# Side-chain swaps in a minibinder for a Trueperaceae protein

Target, an organic solvent tolerance-like N-terminal domain-containing protein from a Trueperaceae bacterium: MALALLAASALAEDAAPLAELTVTAFGAQTLDLATGFTELPDGGIVVDQGSGVRLEAPWLRYADGERLEATEAVLTGAFGTMDAAEVVLDLERRLLIVEGGMTLRVDGAVVRARSLRFDADDGWLWARGDVSGDAPTFEAALLLYDTASGRIVLAPAYAYEDGPLLLRADADGAALQLTPERDETGAIVGYDASTALDADVAERLAAASEE

Starting binder, 70 residues: MIKNALDDGIVIYHFKDDGNTYPVTVYYKDEDGEKKPIVFIDSDPDELTDEVLDKIYEFFERQYDNVEFI

The two are predicted to dock like this:
Amino acid sequence: MALALLAASALAEDAAPLAELTVTAFGAQTLDLATGFTELPDGGIVVDQGSGVRLEAPWLRYADGERLEATEAVLTGAFGTMDAAEVVLDLERRLLIVEGGMTLRVDGAVVRARSLRFDADDGWLWARGDVSGDAPTFEAALLLYDTASGRIVLAPAYAYEDGPLLLRADADGAALQLTPERDETGAIVGYDASTALDADVAERLAAASEE
Amino acid sequence: MIKNALDDGIVIYHFKDDGNTYPVTVYYKDEDGEKKPIVFIDSDPDELTDEVLDKIYEFFERQYDNVEFI
């Protein structure tokens, strides 16, 4: 009896993000036995089983247990769609790394940056390099995002515009935390803006800034 | 872990070692509603070392529990 219950529990287990990837190649694959990398010169599709995020690229390569690399990638998921020049899925660190520029599209809003990182273990995302968005309009040196709570941080120098509200800080100024205000359904209906950072946000911002 | 998705078609792998290329063809048989990968090493057996062959086997066995080599 107890073994049947344990088996049912094991069957209900979910995959974690950046732990199990499934690859579909568009053409032949080349595996280099000296390096352990498999190259897909005609590109392919990668699905992260834990998050359901789908990556499609005209070129990619991977080494199982270590990482997957792609160029000119399009990532699609519950967040929306992201175009990324260079992507690394680092399976040892459980880290998504984007370099060379990215454009994120969410519900008609556009966010741009030169680089982005997402830590699958703690759920924090941070973007650097001329970070900008258009709904609401903002610019920042660094954007930090907590996927669990929806809190956003704009690190200086930044500019943020929300209707008649205009907030700015020079490079020496304090960071801005945007805390979502939610309705009864959980939908975000606004943000409370503050330069008083939550303690965990301040710690994560310091860590992200060193990276 | 990174796995290739099971597919209805034929997939060609080119295993490279020390400047040599070893073609391997994979296709999928339907056995009782379950796809089974069949791996055909399309290289002259005299041109394969035990080390290269072991690496090819390891690559596919890591991905699939039910793989068959022919």
């Amino acid at each position: 009896m107890a073994l049947a219950l344990l088996a049912a529990s094991a069957l209900a287990e979910d995959a974690a993000p950046l732990a199990e990837l499934t690859v579909t190649a568009f053409g032949a694959q080349t595996l280099d036995l000296a390096t352990g990398f498999t190259e897909l010169p005609d590109g392919g599709i990668v699905v992260d089983q834990g998050s359901g995020v789908r990556l499609e690229a005209p070129w990619l390569r991977y080494a199982d247990g270590e990482r997957l690399e792609a160029t000119e990638a399009v990532l699609t998921g519950a967040f929306g769609t992201m175009d990324a020049a260079e992507v690394v899925l680092d399976l040892e660190r459980r880290l998504l790394i984007v370099e060379g520029g990215m454009t994120l599209r969410v519900d008609g809003a556009v966010v741009r940056a030169r680089s982005l990182r997402f830590d699958a273990d703690d759920g924090w995302l941070w973007a650097r390099g001329d970070v900008s968005g258009d709904a609401p309009t903002f610019e920042a040196a660094l954007l930090l995002y907590d996927t669990a709570s929806g809190r956003i941080v704009l690190a200086p120098a930044y500019a943020y515009e929300d209707g008649p509200l205009l907030l700015r800080a020079d490079a020496d100024g304090a960071a801005l935390q945007l805390t979502p205000e939610r309705d009864e359904t959980g939908a975000i209906v606004g943000y409370d803006a503050s330069t008083a950072l939550d303690a965990d946000v301040a710690e994560r911002l310091a860590a992200a800034s060193e990276e | 872990m990174i796995k290739n998705a099971l597919d209805d078609g034929i997939v060609i792998y080119h295993f490279k070692d020390d400047g040599n290329t070893y073609p391997v063809t994979v296709y999928y048989k339907d056995e009782d509603g379950e796809k089974k990968p069949i791996v055909f090493i399309d290289s002259d057996p005299d041109e394969l070392t035990d080390e290269v062959l072991d690496k090819i086997y390891e690559f596919f066995e890591r991905q699939y529990d039910n793989v068959e080599f022919i």

The site is mostly beta strand. The binder's first strand pairs with the target backbone at Ala19, Leu21 and Val23, its second pairs at Gln29, Leu31 and Leu33, and its helix reaches target Leu31, Leu33 and Asp64.

Every structure and outcome here is computed, and none is measured. Each round makes one swap in the parent sequence, the best design so far.

## Round 1: Y13F

Binder Tyr13, on the second strand, packs against target Gln29. When Y13F is introduced, predicted binding improves, and the variant becomes the parent sequence. Phe13 keeps the same contact, which suggests that the ring does the work and the hydroxyl is a small liability.

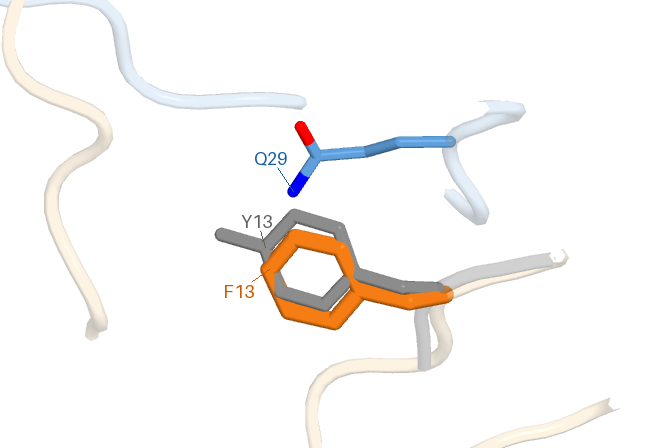
Y13F beside target Gln29, with the old side chain gray, the new one orange and target residues blue. Dashes in these pictures mark polar contacts in a single prediction; the text goes by what most predictions agree on, which may be fewer bonds.

## Round 2: K16I

Binder Lys16, also on the second strand, hydrogen-bonds through its backbone to target Leu31 and Leu33 and touches Asp32. The K16I binder is predicted to bind about as strongly as the parent sequence and is set aside. Ile16 keeps the backbone bonds and packs on target Thr30 and Leu31 instead, while binder His14 loses Thr30. These changes may cancel out.

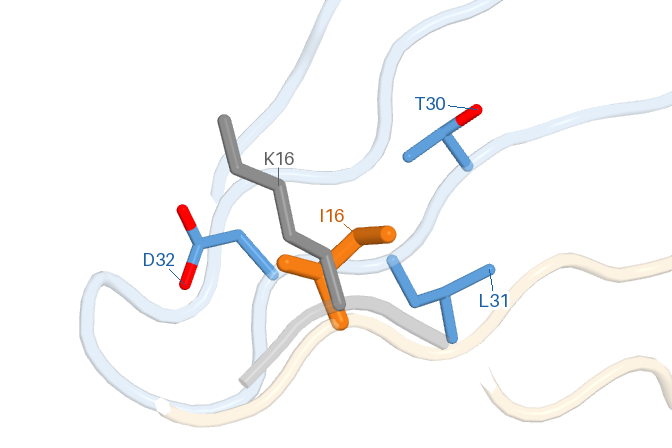
K16I with target Thr30, Leu31 and Asp32.

## Round 3: N4G

Binder Asn4, on the first strand, hydrogen-bonds to target Gln29 and Tyr62. In simulations of the complex, N4G is predicted to bind far less favorably than the parent sequence. No reliable binding mode emerges. Glycine has no amide side chain to bridge those residues, and it may also loosen the strand.

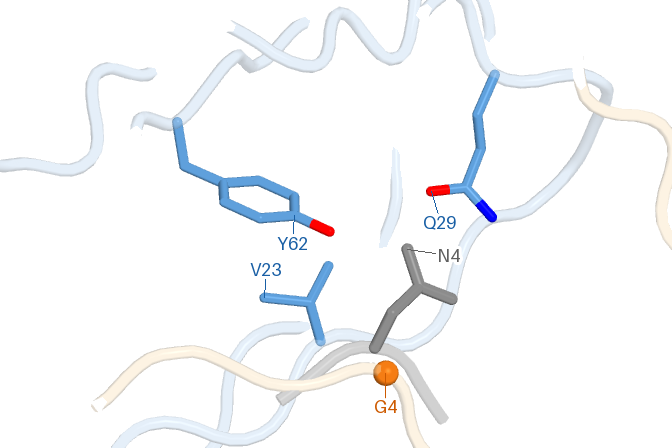
N4G with target Val23, Gln29 and Tyr62.

## Round 4: K3R

Binder Lys3 forms a salt bridge with target Glu20 and backbone bonds with Leu21 and Val23. With K3R, predicted binding holds steady, so the parent sequence stands. Arg3 keeps the strand pairing without the salt bridge, implying that the charge pair contributes little.

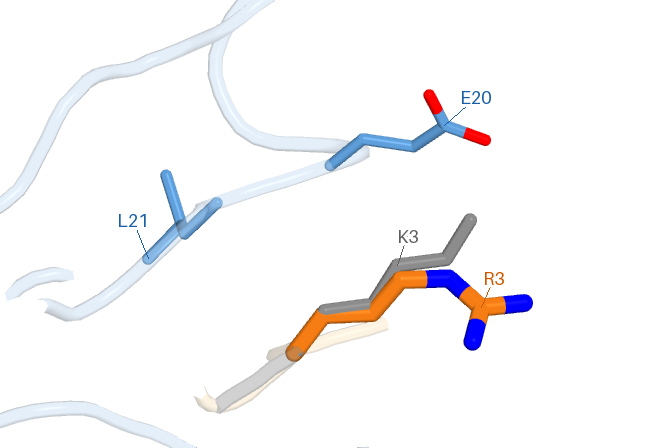
K3R with target Glu20 and Leu21.

## Round 5: F15T

Binder Phe15, on the second strand, lies against target Leu31 and Leu33. The F15T binder is expected to bind more weakly than the parent sequence. Thr15 reaches only Leu31, and binder His14 loses target Thr30. Threonine is probably too small and polar to cover both leucines.

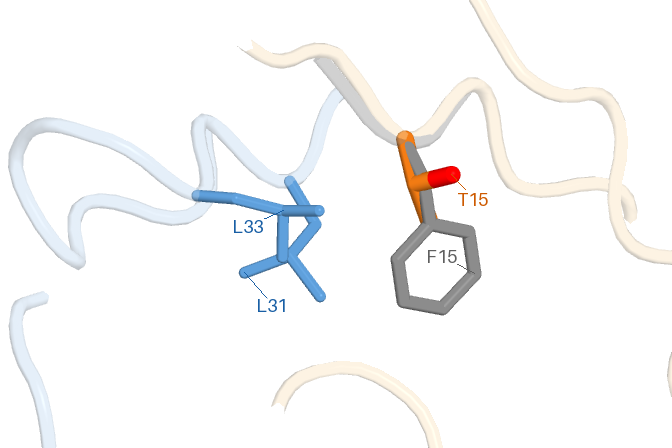
F15T with target Leu31 and Leu33.

## Round 6: F13S

Binder Phe13 rests on target Gln29. In simulations, F13S is predicted to bind far less favorably than the parent sequence, and the binder cannot be placed with confidence. Serine likely offers too little surface to replace the ring and may support the strand less well.

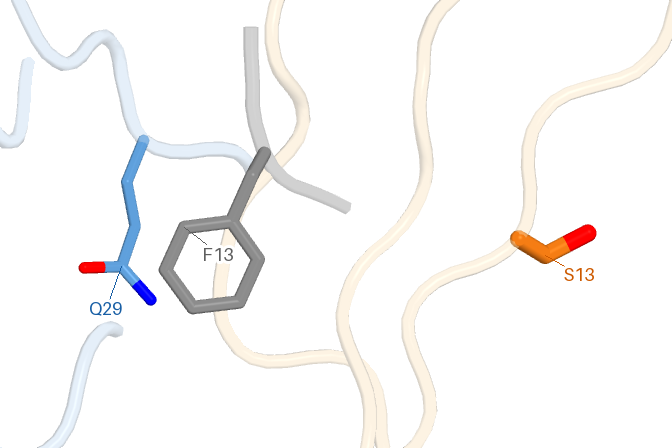
F13S laid onto the earlier design's pose, with target Gln29.

## Round 7: I70V

Binder Ile70, the last residue of the fifth strand, has no lasting contact with the target. When I70V is introduced, computed binding is essentially unchanged, and the swap is not kept. Val70 makes no steady contact either, so trimming one carbon here appears harmless.

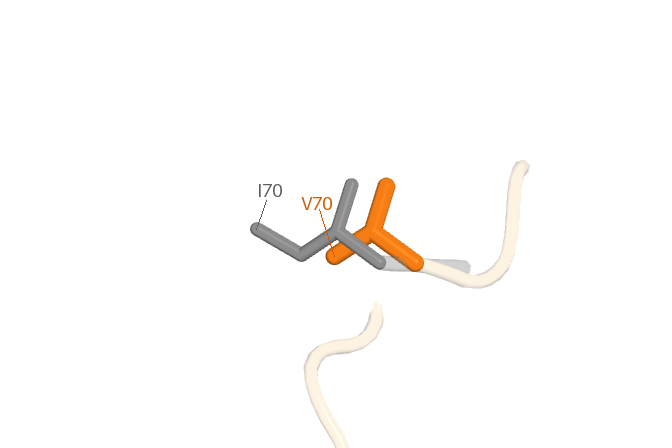
I70V, with no target residue close enough to be drawn.

## Round 8: I2N

Binder Ile2, on the first strand, nestles among target Leu21, Val23, Tyr62, Asp64 and Leu91, with a backbone hydrogen bond to Asp64. The I2N binder is predicted to bind far more weakly than the parent sequence, with no dependable docked structure. Asparagine is similar in size, so the likely cost is burying a polar amide in a largely hydrophobic pocket.

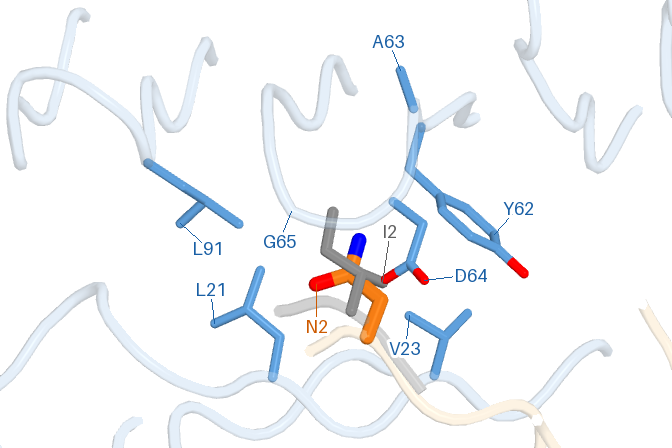
I2N with the surrounding target residues, including Leu21, Val23, Tyr62, Asp64 and Leu91.

## Round 9: F13E

F13E puts a carboxylate in place of the binder ring that covers target Gln29. In the modelled complex, this variant is expected to bind less favorably than the parent sequence. The binder adopts a different pose, in which Glu13 has no consistent target contact. Losing the ring probably hurts, and negative charge may be unwelcome on this acidic target.

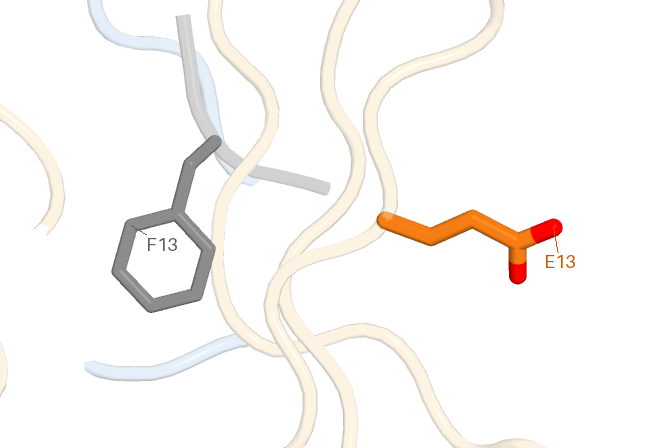
F13E with the old binder laid onto the new pose and no target residue near enough to draw.

## Round 10: F13M

F13M exchanges the same ring over target Gln29 for a flexible, nonpolar chain. When it enters the parent sequence, predicted binding declines. Met13 still touches Gln29, but binder Ile12 loses its packing on target Ala28. Hydrophobicity alone seems insufficient, and a flat, rigid ring may seat this stretch better.

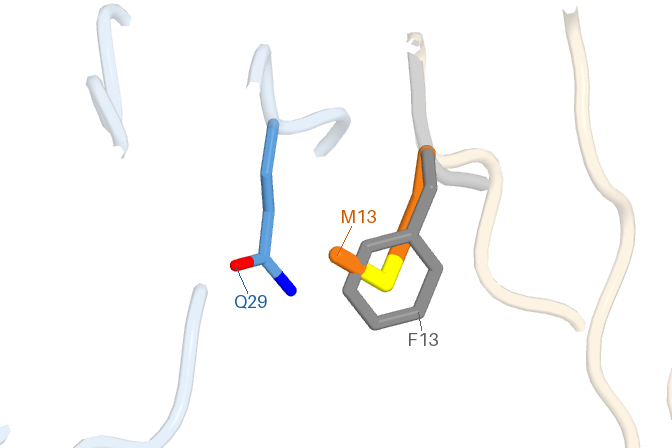
F13M with target Gln29.

## Round 11: N4Y

N4Y places a phenol ring where binder Asn4 bonds to target Gln29 and Tyr62. This binder is expected to bind far more weakly than the parent sequence, and its placement is uncertain. Together with the glycine result, this suggests that the position needs the compact shape and hydrogen bonding of asparagine.

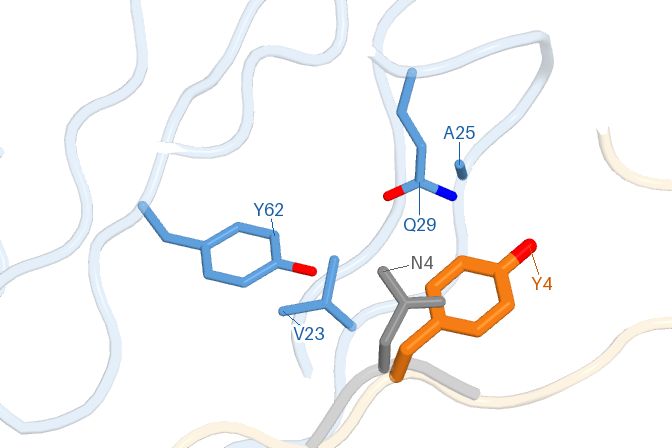
N4Y with target Val23, Ala25, Gln29 and Tyr62.

## Round 12: A5T

Binder Ala5, in the loop after the first strand, makes a backbone hydrogen bond with target Val23. In simulations, A5T is predicted to bind about as favorably as the parent sequence, which stays in place. Thr5 keeps that bond and adds nothing, as fits a position working through its backbone.

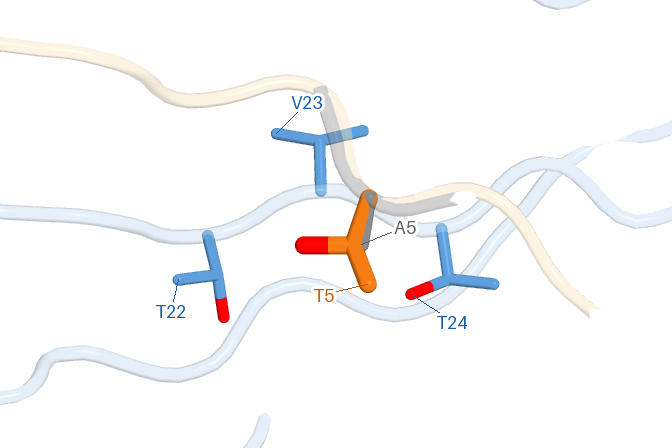
A5T with target Thr22, Val23 and Thr24.

## Round 13: D17Y

Binder Asp17, on the second strand, packs against target Leu33. With D17Y, modelled binding stays level, and the swap is dropped. Tyr17 also touches Leu33, but its ring apparently finds no further useful surface.

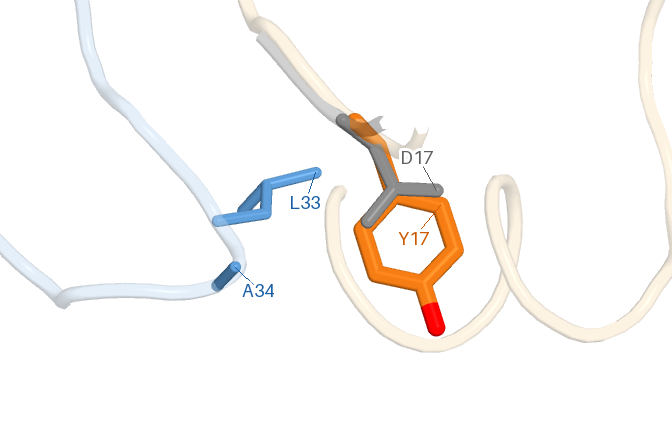
D17Y with target Leu33 and Ala34.

## Round 14: D17K

D17K reverses the charge of binder Asp17, beside target Leu33. This binder is predicted to bind more strongly than the parent sequence and replaces it. Lys17 keeps the Leu33 contact and binder Val52, on the helix, gains one, while binder His14 loses target Thr30. Since tyrosine brought no gain, removing the acid is probably not enough. Positive charge may suit the acidic target, although no new salt bridge appears.

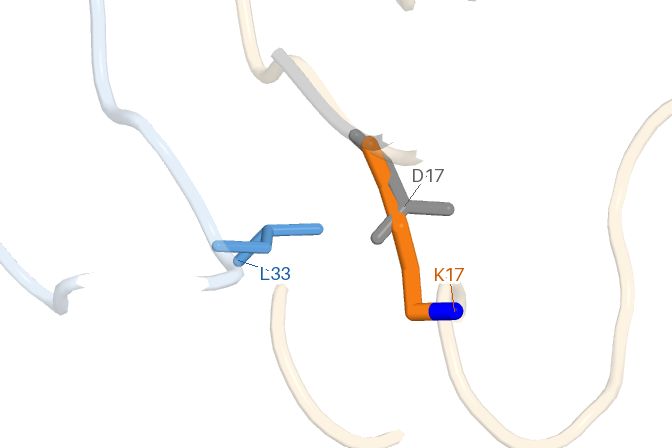
D17K with target Leu33.

## Round 15: D8N

Binder Asp8 sits in a loop without steady target contact. In simulations, D8N is predicted to bind more favorably than the parent sequence and is carried forward. Asn8 only grazes target Thr24. Elsewhere, binder Phe59 gains packing on target Tyr62, and binder Ile2 loses target Val23. These shifts do not clearly explain the gain, though shedding a negative charge may help.

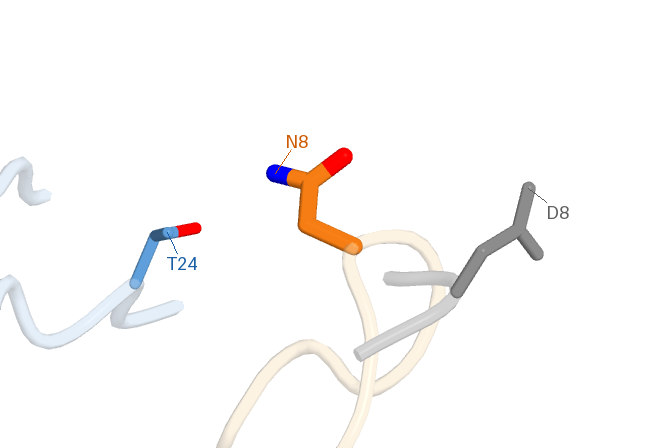
D8N with target Thr24.

## The design carrying Y13F, D17K and D8N

The best design overall is: MIKNALDNGIVIFHFKKDGNTYPVTVYYKDEDGEKKPIVFIDSDPDELTDEVLDKIYEFFERQYDNVEFI

It is predicted to bind far better than the starting binder, with a confidently modelled interface.

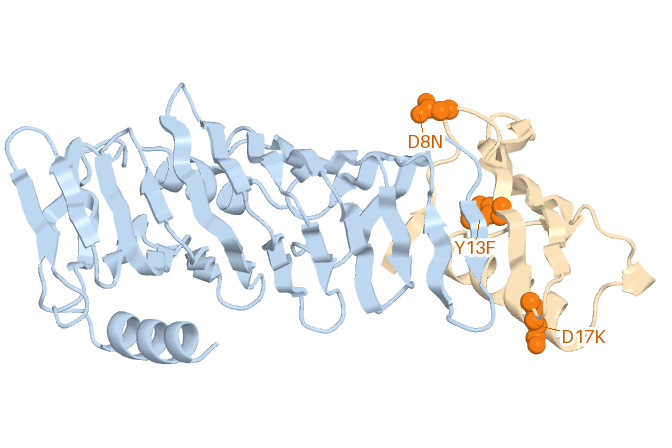
The whole final complex, with the target pale blue, the binder pale orange and the side chains that differ from the start as orange spheres.

## What the predictions favor on this target

The predictions favor two binder strands paired with the target backbone, held by a few well-matched side chains. Position 2 needs a hydrophobic residue such as isoleucine for the pocket of target Leu21, Tyr62 and Leu91. Position 4 favors asparagine, linking target Gln29 and Tyr62. Phenylalanine does best among the residues tried at 13, over target Gln29, and at 15, across target Leu31 and Leu33.

At the margins, the models prefer lysine at binder position 17 and asparagine at 8 to the original aspartates. Positions 3, 5, 16 and 70 each tolerate the one alternative tried. The helix packs on the target through Val52, Lys55 and Phe59, and its Arg62 forms a salt bridge with target Asp64, but none of these four is tested.

The changes to avoid, by these predictions, are a polar residue at binder position 2, glycine or a bulky ring at 4, and loss of the aromatic ring at 13 or 15.